The target is an Hpt domain-containing protein: MISWKRMDELRAELGDDDFEEVVGLFLDEVEGALQRLAATQSASALQEDLHALRGSALNLGMQQLATLCREAETMLERGDPGLPDIAPIAAAFDASRTLLAENRLIATG

The starting binder is a nanobody, numbered sequentially along its chain: QVQLQESGGGLVQAGGSLRLSCAASGSDLRLYDVGWYRQAPGKQREFVAISLITGSLAAGSVKGRFTISRDNAKNTVYLQMNSLEPEDTAVYYCNVLIDGTSYWGQGTQVTVSA

Modelled complex:
Amino acid sequence: MISWKRMDELRAELGDDDFEEVVGLFLDEVEGALQRLAATQSASALQEDLHALRGSALNLGMQQLATLCREAETMLERGDPGLPDIAPIAAAFDASRTLLAENRLIATG
Amino acid sequence: QVQLQESGGGLVQAGGSLRLSCAASGSDLRLYDVGWYRQAPGKQREFVAISLITGSLAAGSVKGRFTISRDNAKNTVYLQMNSLEPEDTAVYYCNVLIDGTSYWGQGTQVTVSA
Repeated sequence: MISWKRMDELRAELGDDDFEEVVGLFLDEVEGALQRLAATQSASALQEDLHALRGSALNLGMQQLATLCREAETMLERGDPGLPDIAPIAAAFDASRTLLAENRLIATG
Repeated sequence: QVQLQESGGGLVQAGGSLRLSCAASGSDLRLYDVGWYRQAPGKQREFVAISLITGSLAAGSVKGRFTISRDNAKNTVYLQMNSLEPEDTAVYYCNVLIDGTSYWGQGTQVTVSA
């Protein structure tokens, strides 16, 4: 679900004073991308939003989320009929955010 | 092949300003998060600022003085540095994480004299 090694690397890179704010900024970017995905019916717009989402997920070590985004991107690249189901992507983000909150890596509310 | 090139460094007196540029080839920076870091002689590399696709943040040590911005048409990210202090003297690097791989520029020297 989450790479705690990546989270440790990120904290070491940013320093304790800035870590929480930068993690919060990445989480805001993921949330924004998820909202756009839910409103989008264009394959090209979905590809851009999935790419952004996967990038932030990788930075945060959200491995399951990043994998789901890659699979959806691959489906669009192949030209498969229909659009990828984003519900599993939203669910993976919610689970990952809950784990971060339970481990006190993000601010409450 | 992704390559990053920093520029805009130089010698400036305390209280002065500089704008650093990070130009990329081989990748479209619009699609990625781009960071600025610095390393003074004998010190570990230190976070300075980061630009996500939709937001940005400067490190607490430079907050209010440094601003990061993008020019997507030029595939370039900027670091505006104001109110420079001698403690800001360092080599400044830009960095991008693409699919788990970090790419770094060669750095640009900033020297702030008292």

The site is mostly helical. Target Val22, Leu25 and Phe26 form a hydrophobic patch among acidic Asp18, Glu21 and Glu29, while His51, Arg54, Leu58 and Asn59 offer a second surface. Every structure here, and every verdict on binding, is computed rather than measured. Each mutant is built on the template, the best binder so far.

## Mutant 1

Is changing leucine 52 to methionine, glycine 55 to phenylalanine and leucine 97 to aspartate a gain or a loss? Leu52 touches target Leu25, Phe26 and Glu29, Gly55 has no steady partner, and Leu97 meets target Asn59.

A large predicted loss. No reliable complex emerges, so contacts cannot identify the culprit.

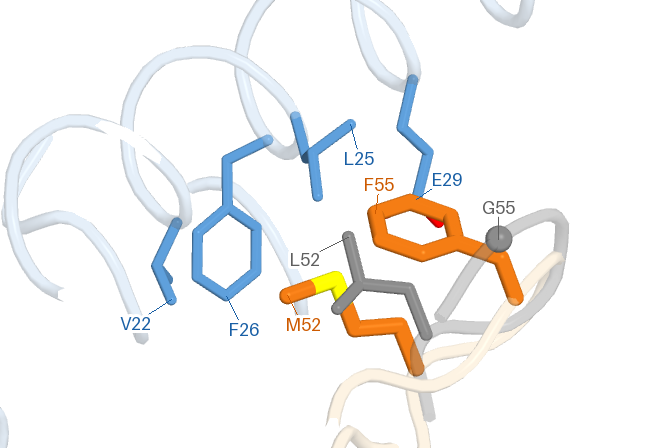
Leucine 52 to methionine and glycine 55 to phenylalanine (old gray, new orange), with target Leu25, Phe26 and Glu29 (blue). The close-ups each come from a single predicted structure, whose polar contacts are dashed; the text counts only contacts that most of the models share.

## Mutant 2

Ser56 grazes target Leu25. Is serine 56 to tyrosine tolerated?

No, predicted affinity falls. The ring finds no steady partner and Leu52 loses target Glu29, suggesting that the bulk disturbs the CDR2 loop.

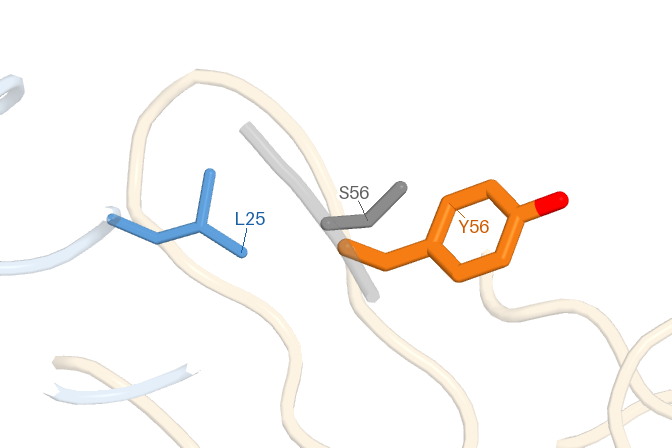
Serine 56 to tyrosine, with target Leu25.

## Mutant 3

Leu52 covers the patch, and Asp99 in CDR3 forms a salt bridge with target Arg54. Do leucine 52 to methionine and aspartate 99 to glutamine make a weaker or stronger partner?

Neither, as modelled. Methionine keeps leucine's contacts, and glutamine rests on target His51, perhaps offsetting the lost bridge.

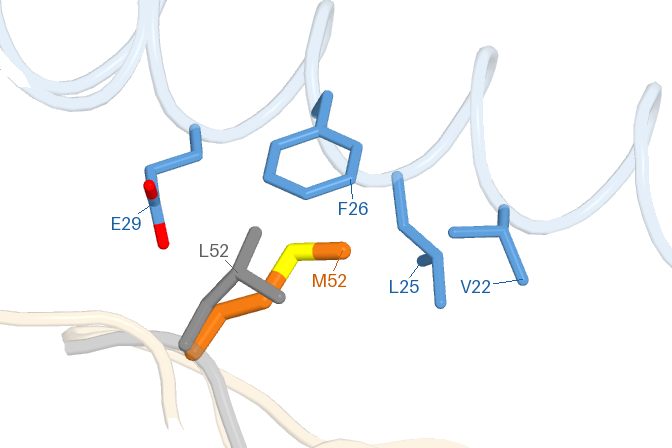
Leucine 52 to methionine, with target Leu25, Phe26 and Glu29.

## Mutant 4

How do leucine 52 to phenylalanine, threonine 54 to arginine and glycine 100 to isoleucine affect the bound state? Leu52 sits on the patch, Thr54 makes a backbone hydrogen bond to target Glu29, and Gly100 brushes target Leu58.

It is predicted to be destabilised. Phe52 keeps the contacts and Ile100 holds none. The new arginine loses the hydrogen bond and approaches target Arg36, which probably repels it.

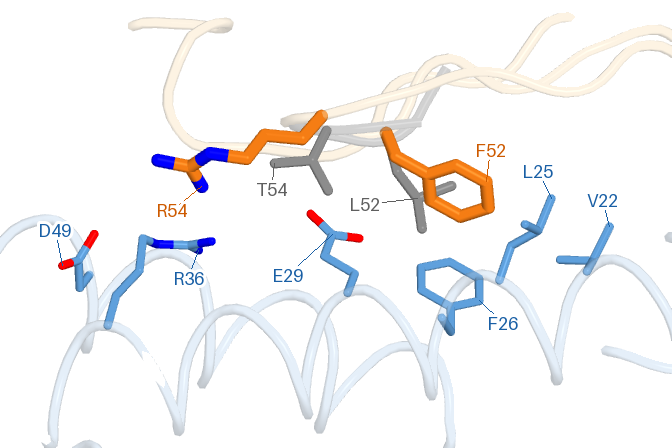
Leucine 52 to phenylalanine and threonine 54 to arginine, with target Glu29 and Arg36.

## Mutant 5

Asp33 in CDR1 touches target Phe26, lies near target Glu29 and hydrogen-bonds to target Asn59, which Leu97 also meets. Would you call aspartate 33 to phenylalanine with leucine 97 to glycine a gain or a loss?

A wash, by prediction. Phe33 reaches target Phe26, Ser56, Asn59 and Leu60, but Gly97 makes little contact and Phe47 leaves target Val22, so the effects may cancel.

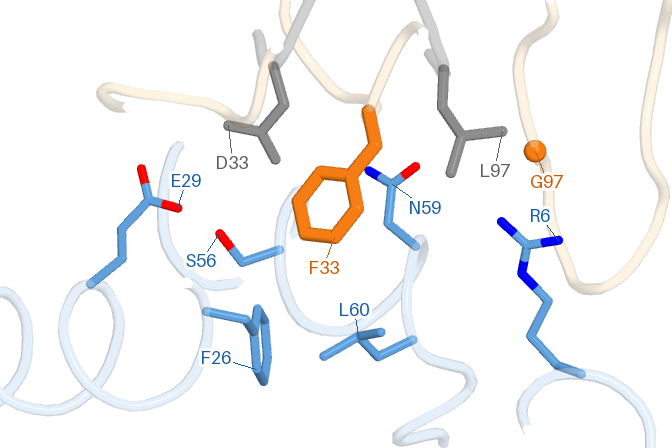
Aspartate 33 to phenylalanine and leucine 97 to glycine, with target Phe26 and Asn59.

## Mutant 6

Are leucine 52 to arginine, on the patch, and threonine 54 to lysine, at target Glu29, tolerated?

No, computed affinity drops sharply, and the binder's placement becomes uncertain. Despite the acids nearby, burying charge on a hydrophobic patch is probably costly.

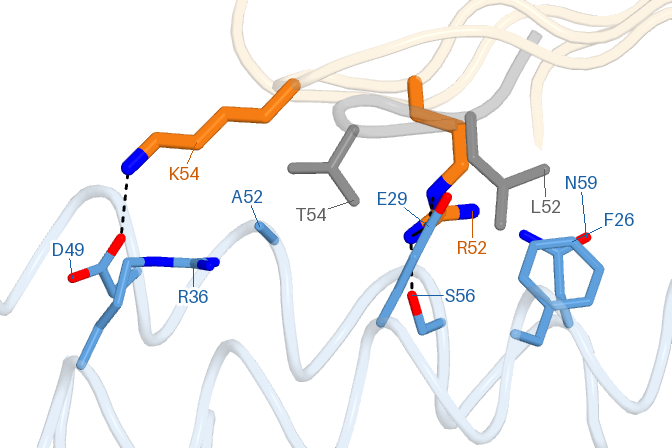
Leucine 52 to arginine and threonine 54 to lysine, with target Phe26, Glu29 and Arg36.

## Mutant 7

Does leucine 52 to threonine alone, against target Leu25, Phe26 and Glu29, give a weaker or stronger partner?

Apparently neither, in the model. Threonine still touches both hydrophobic residues and hydrogen-bonds to the glutamate, which may compensate for its smaller size.

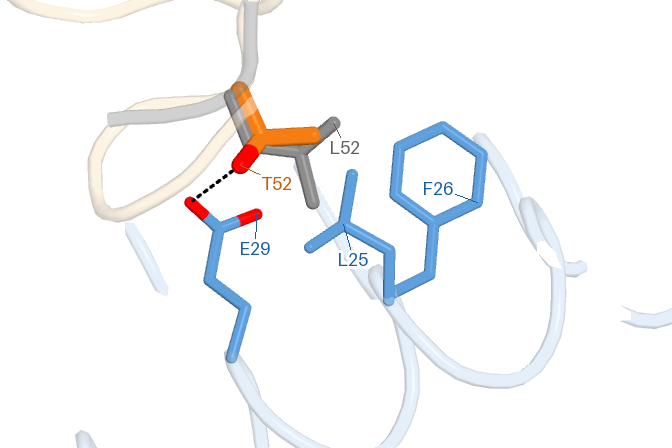
Leucine 52 to threonine, with target Leu25, Phe26 and Glu29.

## Mutant 8

Leu31 leans on target His51, while Ser102 has no steady contact. What do leucine 31 to phenylalanine and serine 102 to aspartate do to the bound state?

Its predicted stability is about the same. Phe31 adds target Glu48 and Ala52, but Asp102 nears target Glu13, so repulsion may offset the packing.

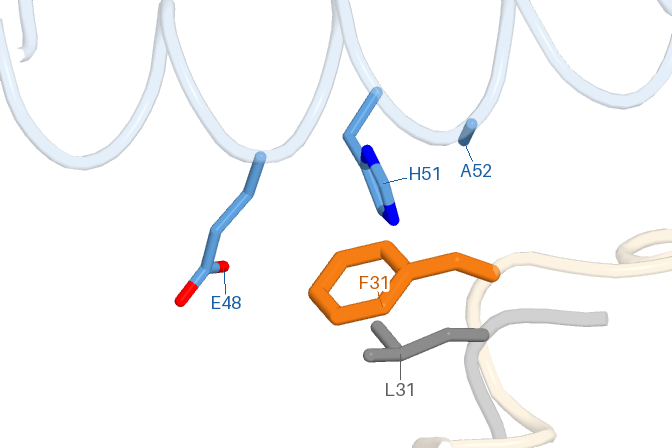
Leucine 31 to phenylalanine, with target Glu48, His51 and Ala52.

## Mutant 9

Take leucine 31 to asparagine, leucine 52 to tyrosine and threonine 54 to asparagine, at target His51, the patch and target Glu29 respectively. Gain or loss?

A heavy computed loss, with no dependable structure. Making two hydrophobic contacts more polar may be responsible.

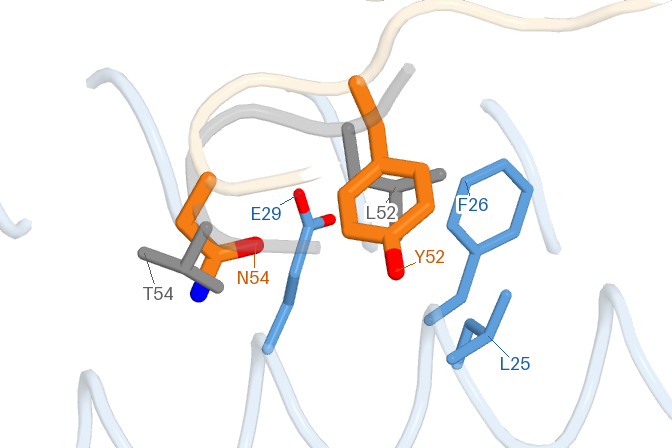
Leucine 52 to tyrosine and threonine 54 to asparagine, with target Leu25, Phe26 and Glu29.

## Mutant 10

Gly100 only skims target Leu58. Is glycine 100 to arginine tolerated?

Yes, with predicted affinity essentially unchanged. Arginine lies against that leucine, but the contact seems to add little.

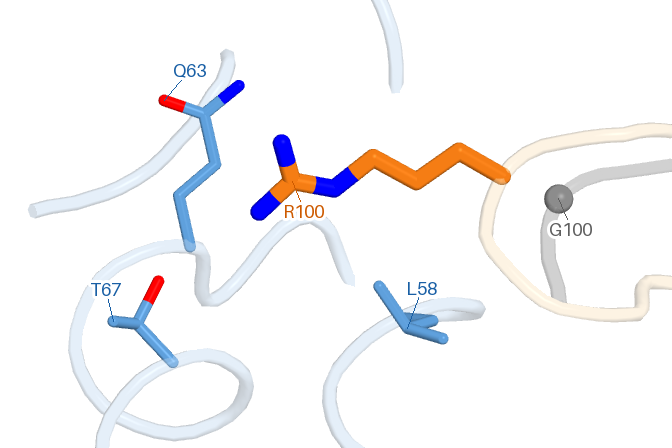
Glycine 100 to arginine, with target Leu58.

## Mutant 11

Do leucine 52 to arginine, leucine 97 to arginine and aspartate 99 to arginine make a weaker or stronger partner? The originals meet the patch, target Asn59 and target Arg54 respectively.

Far weaker, by prediction, with no credible placement. Plausibly, charge gets buried and a salt bridge turns into repulsion.

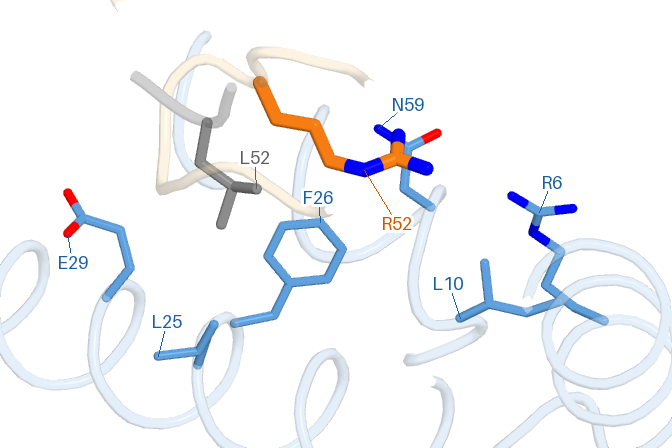
Leucine 52 to arginine, with target Leu25, Phe26 and Glu29.

## Mutant 12

Ala59 just reaches target Asp18. How does alanine 59 to asparagine affect the bound state?

The modelled complex is destabilised. Asparagine finds no lasting contact, and Gly60 loses its backbone hydrogen bond to target Asp18, perhaps through a local shift.

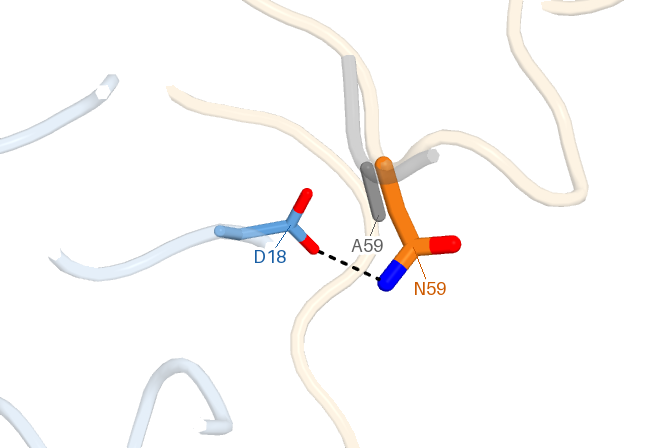
Alanine 59 to asparagine, with target Asp18.

## Mutant 13

Are leucine 52 to methionine, leucine 57 to asparagine and leucine 97 to isoleucine a gain or a loss? These leucines touch the patch, target Glu21 and Val22, and target Asn59 respectively.

A predicted loss, without a trustworthy structure. Methionine was tolerated earlier and isoleucine is conservative, so suspicion falls on polar Asn57.

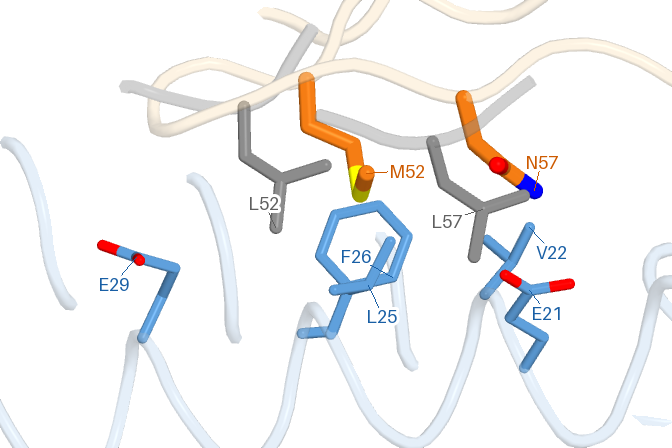
Leucine 52 to methionine and leucine 57 to asparagine, with target Glu21, Val22 and Phe26.

## Mutant 14

Asp33 contacts target Phe26 and Asn59, close to target Glu29. Is aspartate 33 to proline tolerated?

Yes, predicted affinity even improves, and this becomes the template. Proline keeps the Phe26 contact while giving up a hydrogen bond and a negative charge. Relief of repulsion probably helps, a benefit that Gly97 may have masked in mutant 5.

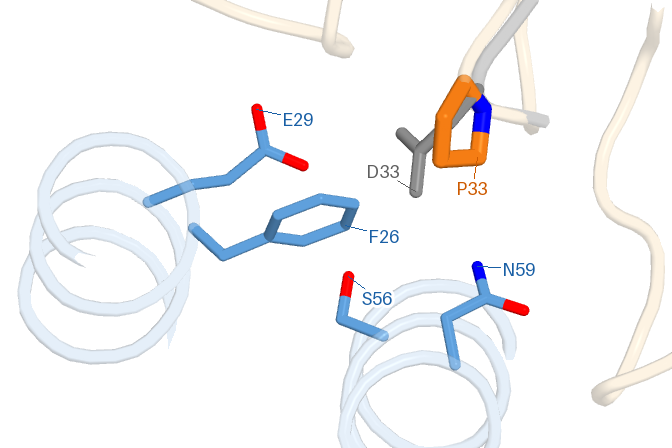
Aspartate 33 to proline, with target Phe26, Glu29 and Asn59.

## Mutant 15

Ile53 touches target Ala52 and Glu29, with a backbone hydrogen bond to the latter. Leu57 now meets target Glu21, Val22 and Leu25. Do isoleucine 53 to leucine and leucine 57 to tyrosine make a weaker or stronger partner?

Stronger, by prediction, and both enter the template. Leu53 retains target Glu29, while Tyr57 keeps its predecessor's contacts and hydrogen-bonds to target Asp18. A ring tipped with a hydroxyl plausibly suits this acid-rimmed patch, though neither replacement is tested alone. The gain comes despite Arg30, Tyr32 and Leu52 losing interactions with target Glu48, His51 and Glu29 respectively.

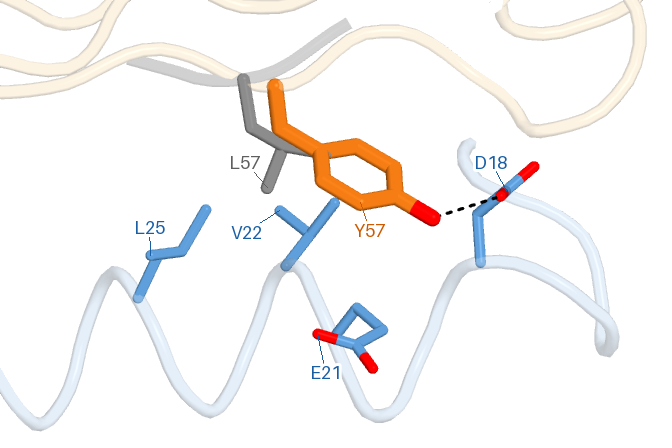
Leucine 57 to tyrosine, with target Asp18, Glu21, Val22 and Leu25.

## Mutant 16

Asp28 has no steady partner, and Leu53 holds target Glu29. How would you characterise the impact of aspartate 28 to leucine and leucine 53 to proline?

Computed stability is little altered. Leu28 stays unengaged, and Pro53 still touches the glutamate. Backbone hydrogen bonds from positions 53 and 54 vanish, perhaps balanced by Leu52 gaining target Glu29 and Leu97 gaining target Phe26.

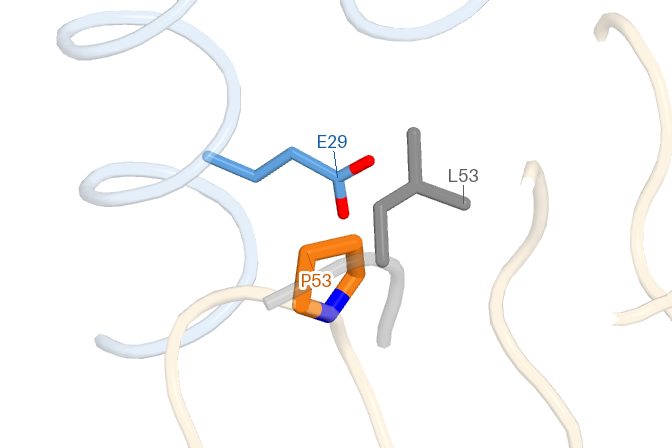
Leucine 53 to proline, with target Glu29.

## Mutant 17

Are glycine 55 to serine, alanine 58 to tyrosine and aspartate 99 to phenylalanine a gain or a loss? Gly55 and Ala58 lack steady contacts, while Asp99 now touches target Leu58 and makes a backbone hydrogen bond to target Asn59.

A predicted gain, and all three join the template. Phe99 spreads across target His51, Arg54, Gly55 and Leu58, whereas Ser55 only grazes the target and Tyr58 stays free. The new packing may explain the gain, though it is not isolated. Elsewhere, Trp104 gains target Glu13, while binder Phe47, Ile50 and Gly60 lose contacts.

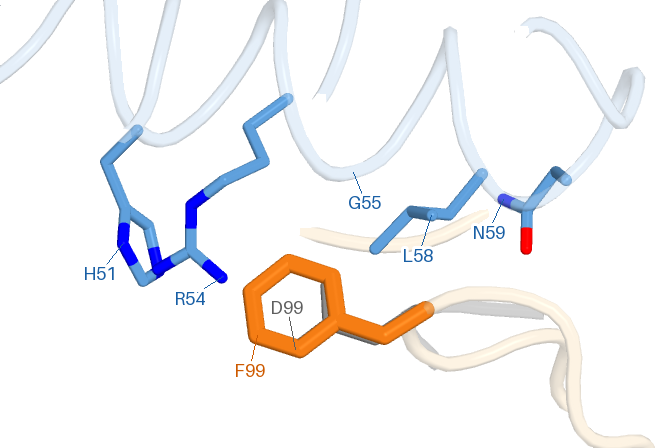
Aspartate 99 to phenylalanine, with target His51, Arg54, Gly55 and Leu58.

## Mutant 18

Are isoleucine 50 to threonine, leucine 52 to asparagine and tyrosine 57 to phenylalanine tolerated? All three originals cover the patch, and Tyr57 also bonds to target Asp18.

No, predicted affinity falls steeply, leaving no convincing complex. Losing hydrophobic cover together with the hydroxyl is a likely cause.

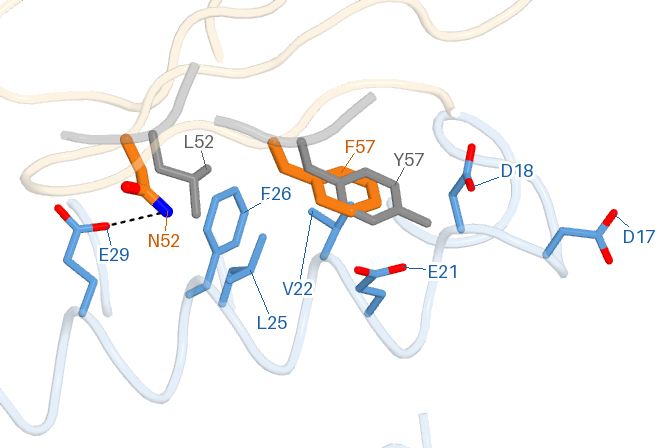
Tyrosine 57 to phenylalanine and leucine 52 to asparagine, with target Asp18, Val22, Leu25 and Phe26.

## What the target wants

The best design is mutant 17, predicted to bind far better than the start: QVQLQESGGGLVQAGGSLRLSCAASGSDLRLYPVGWYRQAPGKQREFVAISLLTSSYYAGSVKGRFTISRDNAKNTVYLQMNSLEPEDTAVYYCNVLIFGTSYWGQGTQVTVSA

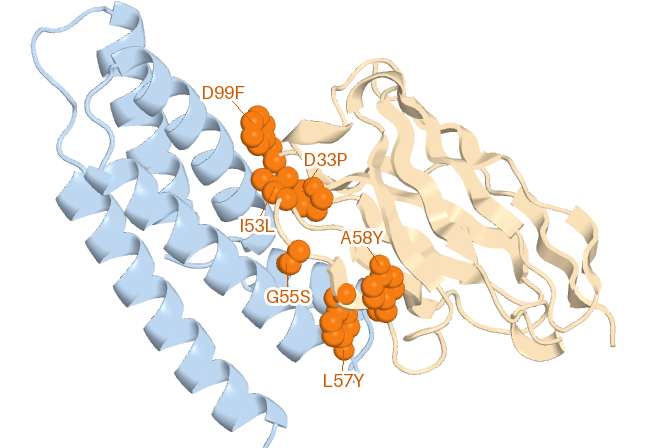
The final complex, with target pale blue, binder pale orange and changed side chains as orange spheres.

It carries Pro33, Leu53, Ser55, Tyr57, Tyr58 and Phe99. The predictions favor covering target Val22, Leu25 and Phe26 with nonpolar Pro33, Ile50 and Leu52, although threonine also serves at 52. They favor tyrosine at 57, reaching target Asp18, and an aromatic ring at 99 against the second surface, each supported only in combination. Binder positions 53 and 54 hold target Glu29, while framework Tyr37, Phe47 and Trp104 cover target Glu13, Leu14 and Asp18.

The predictions discourage tyrosine at 56, asparagine at 59, and combinations that put positive charge at 52 or 54, or asparagine at 52 or 57. Beside this acidic site, they favor shedding the binder's negative charge at the interface over adding positive charge.